The site on this Lactobacillaceae protein, which contains a surface layer protein A domain, posed a mixed chemical problem. Its strands and loops set hydrophobic side chains among charged groups and exposed backbone, so a nanobody had to cover nonpolar surface without leaving polar atoms unpaired. All structures and binding outcomes described here were computed, and none was measured.

Target sequence, possibly a single domain of the protein: MLKNDFGKLPNGSWVYLNNNGDAVTGEQTIRGKKMCFMSDGIQVKGKSALGNDGKYHYYDANSGIRLS

Starting nanobody (VHH): EVQLLESGGGEVQPGGSLRLSCAASGFTFSDYIMSWYRQAPGKQREWVSTILRSGSTYYAESVKGRFTISRDNAKNTLYLQMSSLRAEDTAVYYCAKVDKLPTLGSNDDEESAYWGQGTLVTVKP

Folding the sequences together gives this model.
């Protein structure tokens, strides 16, 4: 079972699979970095999205790591 | 032994509908990401749709809005509901058990999967 890692879908989008093998949503802390996933599980990259603090943050276009 | 048995293919008029099924055995079906692929004569196999364990679904642009992937974990069955079929949809359709996705830092660029034997869909001219 695929779990606890990033996975690239055939369309080029990324998801993160948790310990249950399920795609995460919302802002998450993964390996010490804040990253964001849309409601369908697709990682937010190169744009702003709503963080857990209720504020918009920019997520890096390459890494998807929150810059602000 | 892993087995994937596709069915439901056939001939259909343009604009028609078909429902493909894939009966799975030999593994814990609910633990796996499942995909549909298709291969037209003389072409490379192309990705059609993927469904995650959670039920989240993803589609190739060429089929988005016309095809619906679903799963019934109680019956160990994967489905592809196809509507508004076009001549370009003519292909052998394959069910796939996804074993591996590319990860960060991986040299692999595509998923690794176990494949069924396929079911032929023919959309008449």
């Amino acid at each position: 079972m695929l779990k606890n890692d990033f996975g690239k879908l055939p369309n080029g989008s990324w998801v993160y699979l948790n310990n249950n093998g399920d795609a995460v949503t919302g802002e998450q802390t993964i390996r010490g970095k804040k990253m964001c996933f849309m409601s369908d599980g697709i990682q937010v990259k190169g744009k702003s999205a709503l963080g857990n603090d209720g504020k918009y943050h920019y997520y890096d276009a390459n890494s998807g790591i929150r810059l602000s | 032994e892993v087995q994937l048995l596709e069915s439901g293919g056939g001939e259909v008029q343009p604009g028609g509908s078909l429902r493909l099924s894939c009966a799975a055995s030999g593994f814990t079906f609910s633990d796996y990401i499942m995909s549909w692929y298709r291969q037209a004569p003389g072409k490379q196999r192309e990705w059609v749709s993927t469904i995650l364990r959670s039920g989240s679904t993803y589609y190739a642009e060429s089929v988005k809005g016309r095809f619906t992937i679903s799963r019934d974990n109680a019956k160990n069955t994967l489905y592809l509901q196809m509507s508004s079929l076009r001549a370009e949809d003519t292909a052998v359709y394959y069910c796939a058990k996804v074993d591996k996705l590319p990860t960060l830092g991986s040299n692999d660029d595509e998923e690794s999967a176990y494949w069924g034997q396929g079911t032929l869909v023919t959309v008449k001219p």

Residues were numbered sequentially along each chain, without an antibody scheme. Each mutant was compared with the parent sequence, meaning the best design up to that point, and its swaps were carried forward only where stated.

The first mutant, P102I, altered a CDR3 proline that lay against target Lys8 and shared a backbone-to-backbone hydrogen bond with it. Predicted binding was reduced, and the complex could not be modelled reliably. The proline ring probably held the loop in a shape suited to that backbone pairing.

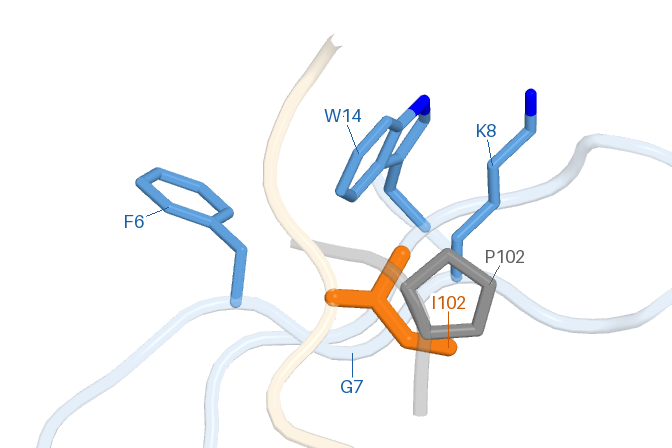
P102I is shown near target Gly7, Lys8 and Trp14, with the old side chain gray, the new one orange and target residues blue. Here and below, any dashes link polar atoms that lie close in one sampled model; some don't hold up in repeat predictions, and the text doesn't count them.

T50D/L101Y changed Thr50 in CDR2, which grazed target Pro10, and Leu101 in CDR3, which rested on target Leu2 and Gly7. Predicted binding fell sharply, and no dependable pose emerged. A carboxylate or a bulky phenol may have been hard to accommodate on this nonpolar surface, but their effects were not separated.

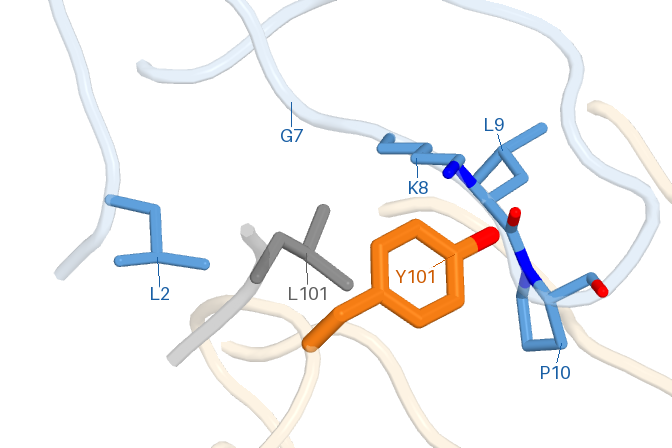
L101Y is laid onto the parent's pose beside target Leu2, Gly7 and Leu9.

L101F alone replaced the same leucine over target Leu2 and Gly7. This reduced predicted binding. The phenylalanine kept both contacts and reached target Leu9, while binder Tyr58 gained target Val15. However, binder Asp31 lost target Met1 and binder Leu104 lost target Trp14, suggesting that the larger ring shifted the nanobody at the expense of other contacts.

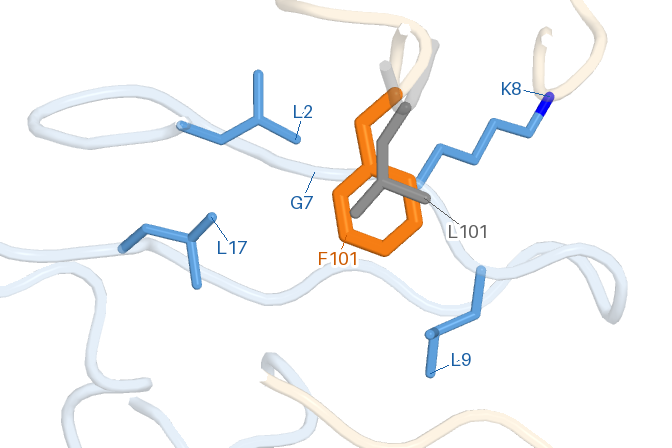
L101F is shown among target Leu2, Gly7, Leu9 and Leu17.

In S56N/D99E, both original residues made only light contact, CDR2 Ser56 with target Asp40 and CDR3 Asp99 with target Leu2. Predicted binding improved, and this mutant became the parent sequence. Asn56 formed a hydrogen bond to the Asp40 backbone, whereas Glu99 remained marginal. The amide's longer reach may have helped, although neither swap was tested alone.

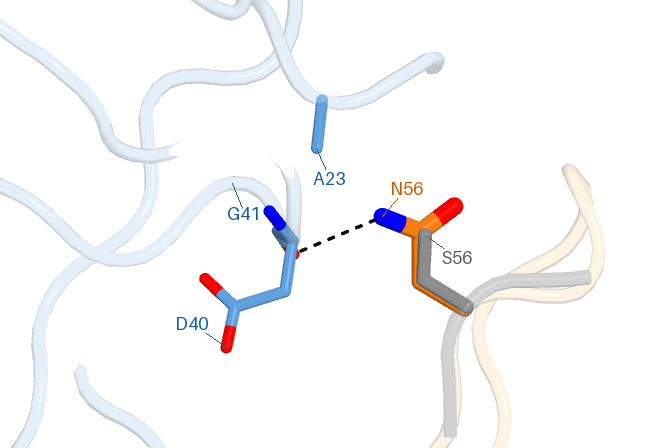
S56N is shown beside target Ala23, Asp40 and Gly41.

L101F/P102W placed aromatic rings where the binder's leucine met target Leu2 and Gly7 and its proline paired with target Lys8. The result was reduced predicted binding. Phe101 added target Leu17, and Trp102 still touched Lys8 but lacked the backbone hydrogen bond. Elsewhere, binder Thr50 gained target Leu9 and binder Thr103 lost target Asp5. The added packing apparently did not compensate for the disturbed loop.

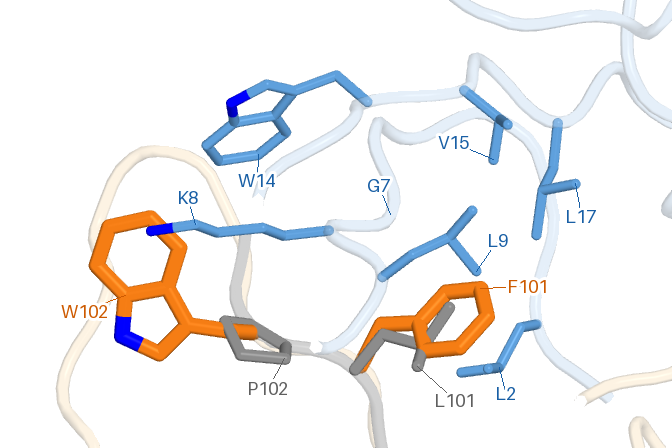
L101F/P102W is shown with target Leu2, Gly7, Lys8 and Leu17.

L104P exchanged the CDR3 leucine that lay on target Phe6 and Trp14. Predicted binding improved greatly, and the swap was carried forward. Pro104 covered the same aromatic pair, while binder Thr103 loosened from target Asp5. With no new partners to explain the gain, a plausible reason was that proline stiffened the loop while still offering a nonpolar ring to the aromatic side chains.

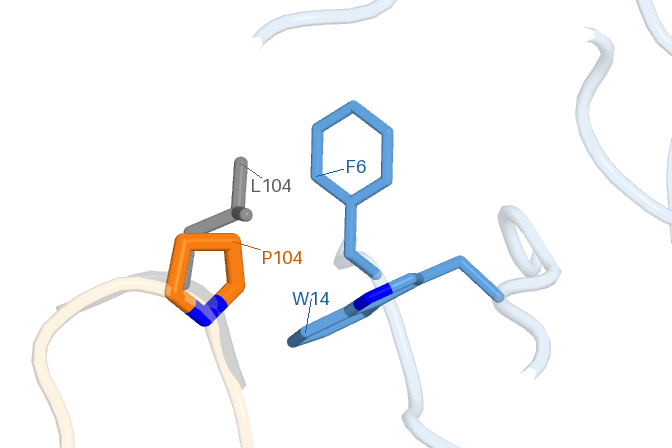
L104P is shown against target Phe6 and Trp14.

Y58E/P104G removed that proline from Phe6 and Trp14 and also replaced CDR2 Tyr58, which covered target Leu9 and Ile42 and hydrogen-bonded to the target Asp40 backbone. A large reduction in predicted binding followed, with no trustworthy pose. Glutamate probably suited the hydrophobic patch poorly, and glycine would add flexibility while removing packing surface. Either could have dominated.

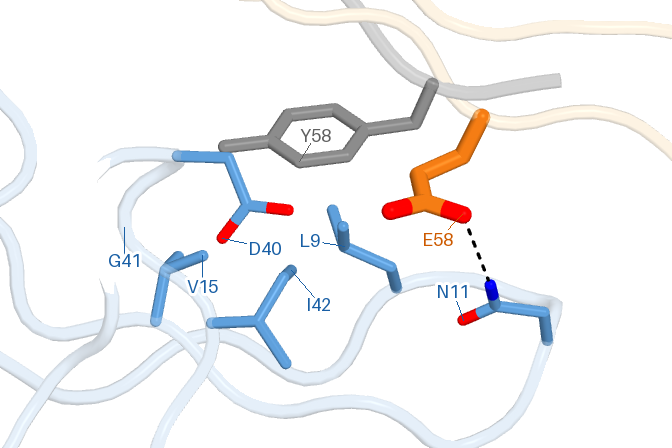
Y58E is shown near target Leu9, Asp40 and Ile42.

D31L/Y58T changed the same tyrosine along with CDR1 Asp31, which lay against target Met1. Predicted binding was greatly reduced. Leu31 retained Met1, but Thr58 scarcely reached Leu9 and Ile42 and made no bond to Asp40, and binder Arg53 lost its contact with target Gly21. The contacts suggested that threonine was too short, though a cost from D31L was not excluded.

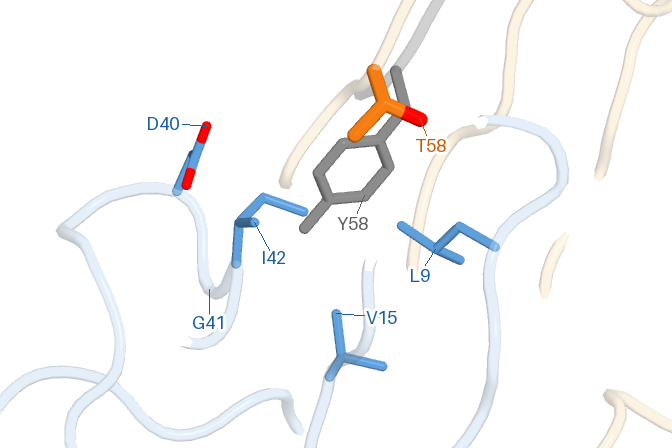
Y58T is shown with target Leu9, Val15, Asp40 and Ile42.

Y32V/R53A shortened CDR1 Tyr32, which brushed target Met1, and CDR2 Arg53. The arginine lay along target Met1 and Gly21, hydrogen-bonded to the target Asn20 backbone and formed a salt bridge with target Asp22. Predicted binding dropped steeply. Neither new residue kept a persistent contact, and loss of the arginine's network was the likelier cause, although it was not isolated.

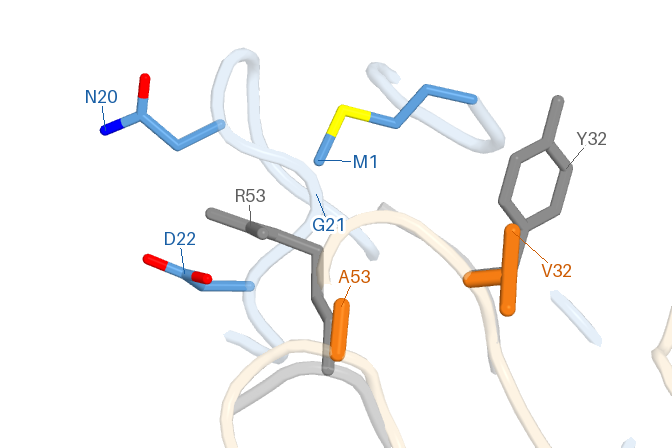
Y32V/R53A is shown beside target Met1, Asn20, Gly21 and Asp22.

E99D/K100E involved neighboring CDR3 residues that each only skimmed target Leu2. The pair reduced predicted binding. Both replacements touched Leu2 just as lightly, so the contacts did not explain the result; altered charge or loop shape may have contributed.

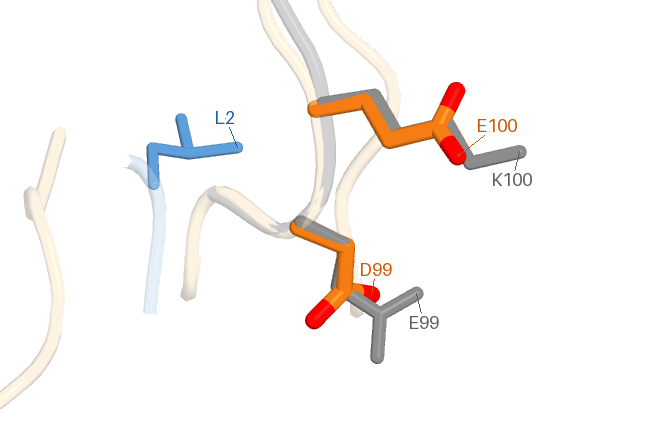
E99D/K100E is shown near target Leu2.

S54A removed the hydroxyl from a CDR2 serine that sat against target Asp22. Predicted binding was essentially unchanged, and the parent sequence was retained. Ala54 made only slight contact with Asp22, implying that the serine's closer approach contributed little.

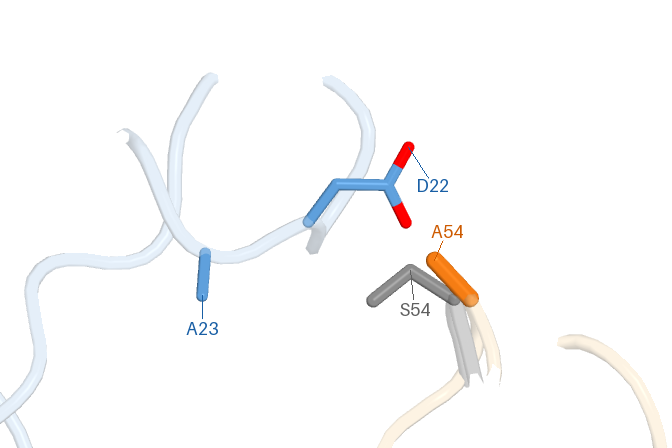
S54A is shown beside target Asp22 and Ala23.

I33V trimmed a CDR1 isoleucine at the edge of contact with target Leu2 and Leu17. Predicted binding was reduced. Val33 still grazed Leu2 but no longer reached Leu17, so even light nonpolar contact may have helped fill this space.

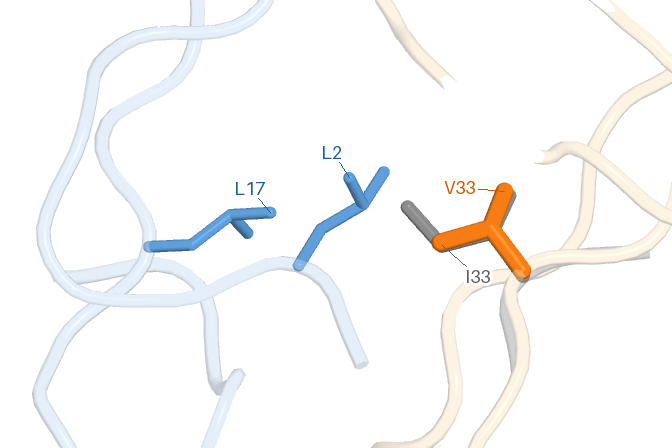
I33V is shown with target Leu2 and Leu17.

N56T replaced the binder asparagine that hydrogen-bonded to the target Asp40 backbone. It left predicted binding about the same, and Asn56 was kept. Thr56 lost the bond and hardly touched Asp40, which cautioned against crediting the earlier S56N/D99E gain to that bond alone.

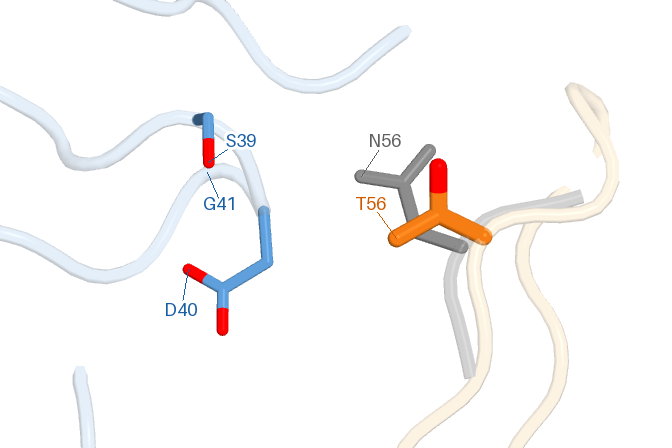
N56T is shown near target Ser39, Asp40 and Gly41.

S54F/D109W put large aromatics in place of binder Ser54, next to target Asp22, and CDR3 Asp109, which in this parent only lightly touched target Lys8. Predicted binding was strongly reduced, and the binder's placement became uncertain. Bulky rings probably fitted poorly beside these charged residues, but the share of each swap was unknown.

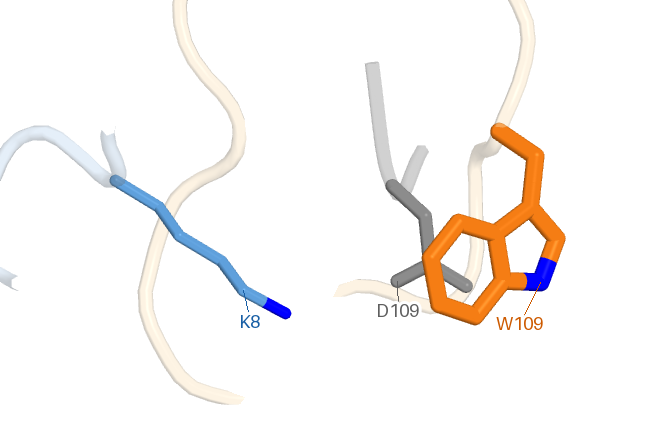
D109W is shown beside target Lys8.

S54A/E111P again changed the serine at target Asp22, this time with a CDR3 glutamate that brushed target Pro10. Predicted binding improved, and both swaps were kept. Ala54 made little contact, whereas Pro111 settled against Pro10. Because S54A alone had been neutral in the same parent, E111P probably supplied the gain, through ring packing or a more constrained loop.

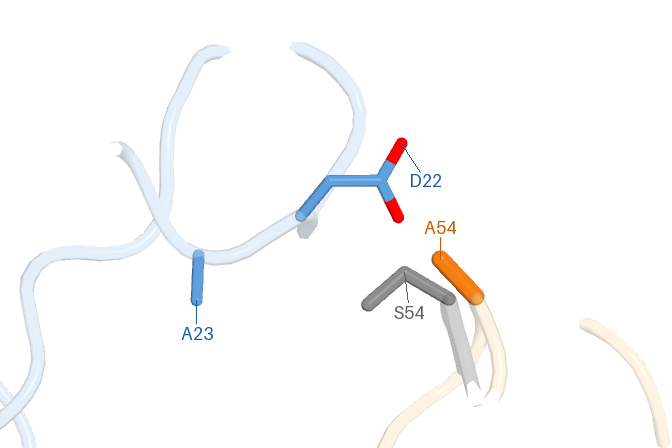
S54A is shown with target Asp22 and Ala23.

R53Y/T103A replaced the arginine that engaged target Met1, Asn20, Gly21 and Asp22, together with a CDR3 threonine in loose contact with target Asp5, Phe6 and Trp14. The reduction in predicted binding was large. Ala103 kept the same faint contacts. Tyr53 lay against target Met1, Leu2, Leu17 and Gly21 and hydrogen-bonded to the Leu2 backbone, but the Asp22 salt bridge and Asn20 bond disappeared, and binder Asp31 lost Met1. Broader packing seemed a poor substitute for the arginine's polar interactions, although T103A may also have mattered.

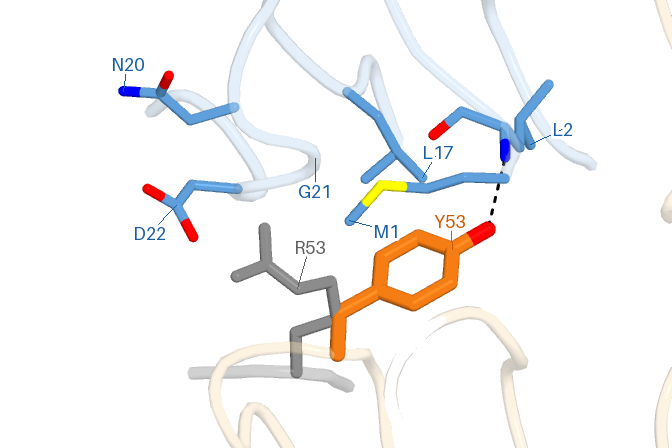
R53Y is shown among target Met1, Leu2, Leu17 and Asp22.

The best design overall carried S54A/S56N/D99E/L104P/E111P. Its predicted binding was greatly improved over the start, and its interface was modelled with confidence.

Final sequence: EVQLLESGGGEVQPGGSLRLSCAASGFTFSDYIMSWYRQAPGKQREWVSTILRAGNTYYAESVKGRFTISRDNAKNTLYLQMSSLRAEDTAVYYCAKVEKLPTPGSNDDEPSAYWGQGTLVTVKP

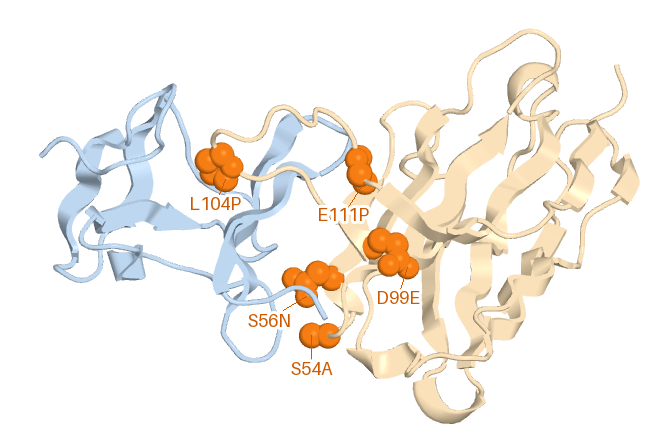
The final complex is shown with the target pale blue, the binder pale orange and side chains that differ from the start as orange spheres.

Taken together, the predictions favored a CDR3 with compact nonpolar side chains and a constrained backbone: Leu101 on target Leu2 and Gly7, Pro102 paired with the target Lys8 backbone, Pro104 on target Phe6 and Trp14, and Pro111 on target Pro10. In CDR2 they favored a long cation, Arg53, at target Asp22 and Asn20, and a hydrogen-bonding aromatic, Tyr58, across target Leu9, Ile42 and Asp40, though both conclusions rested on paired swaps. Binder Asp109 formed a salt bridge with Lys8 in the final model, and framework Trp47, never varied, covered target Pro10 and Asn11. Isoleucine was preferred to valine at binder position 33, while position 54 accepted serine or alanine and position 56 asparagine or threonine. The predictions disfavored aromatics at 101, replacement of Pro102, and mutants that gave up Arg53 or Tyr58 or put bulky rings at both 54 and 109.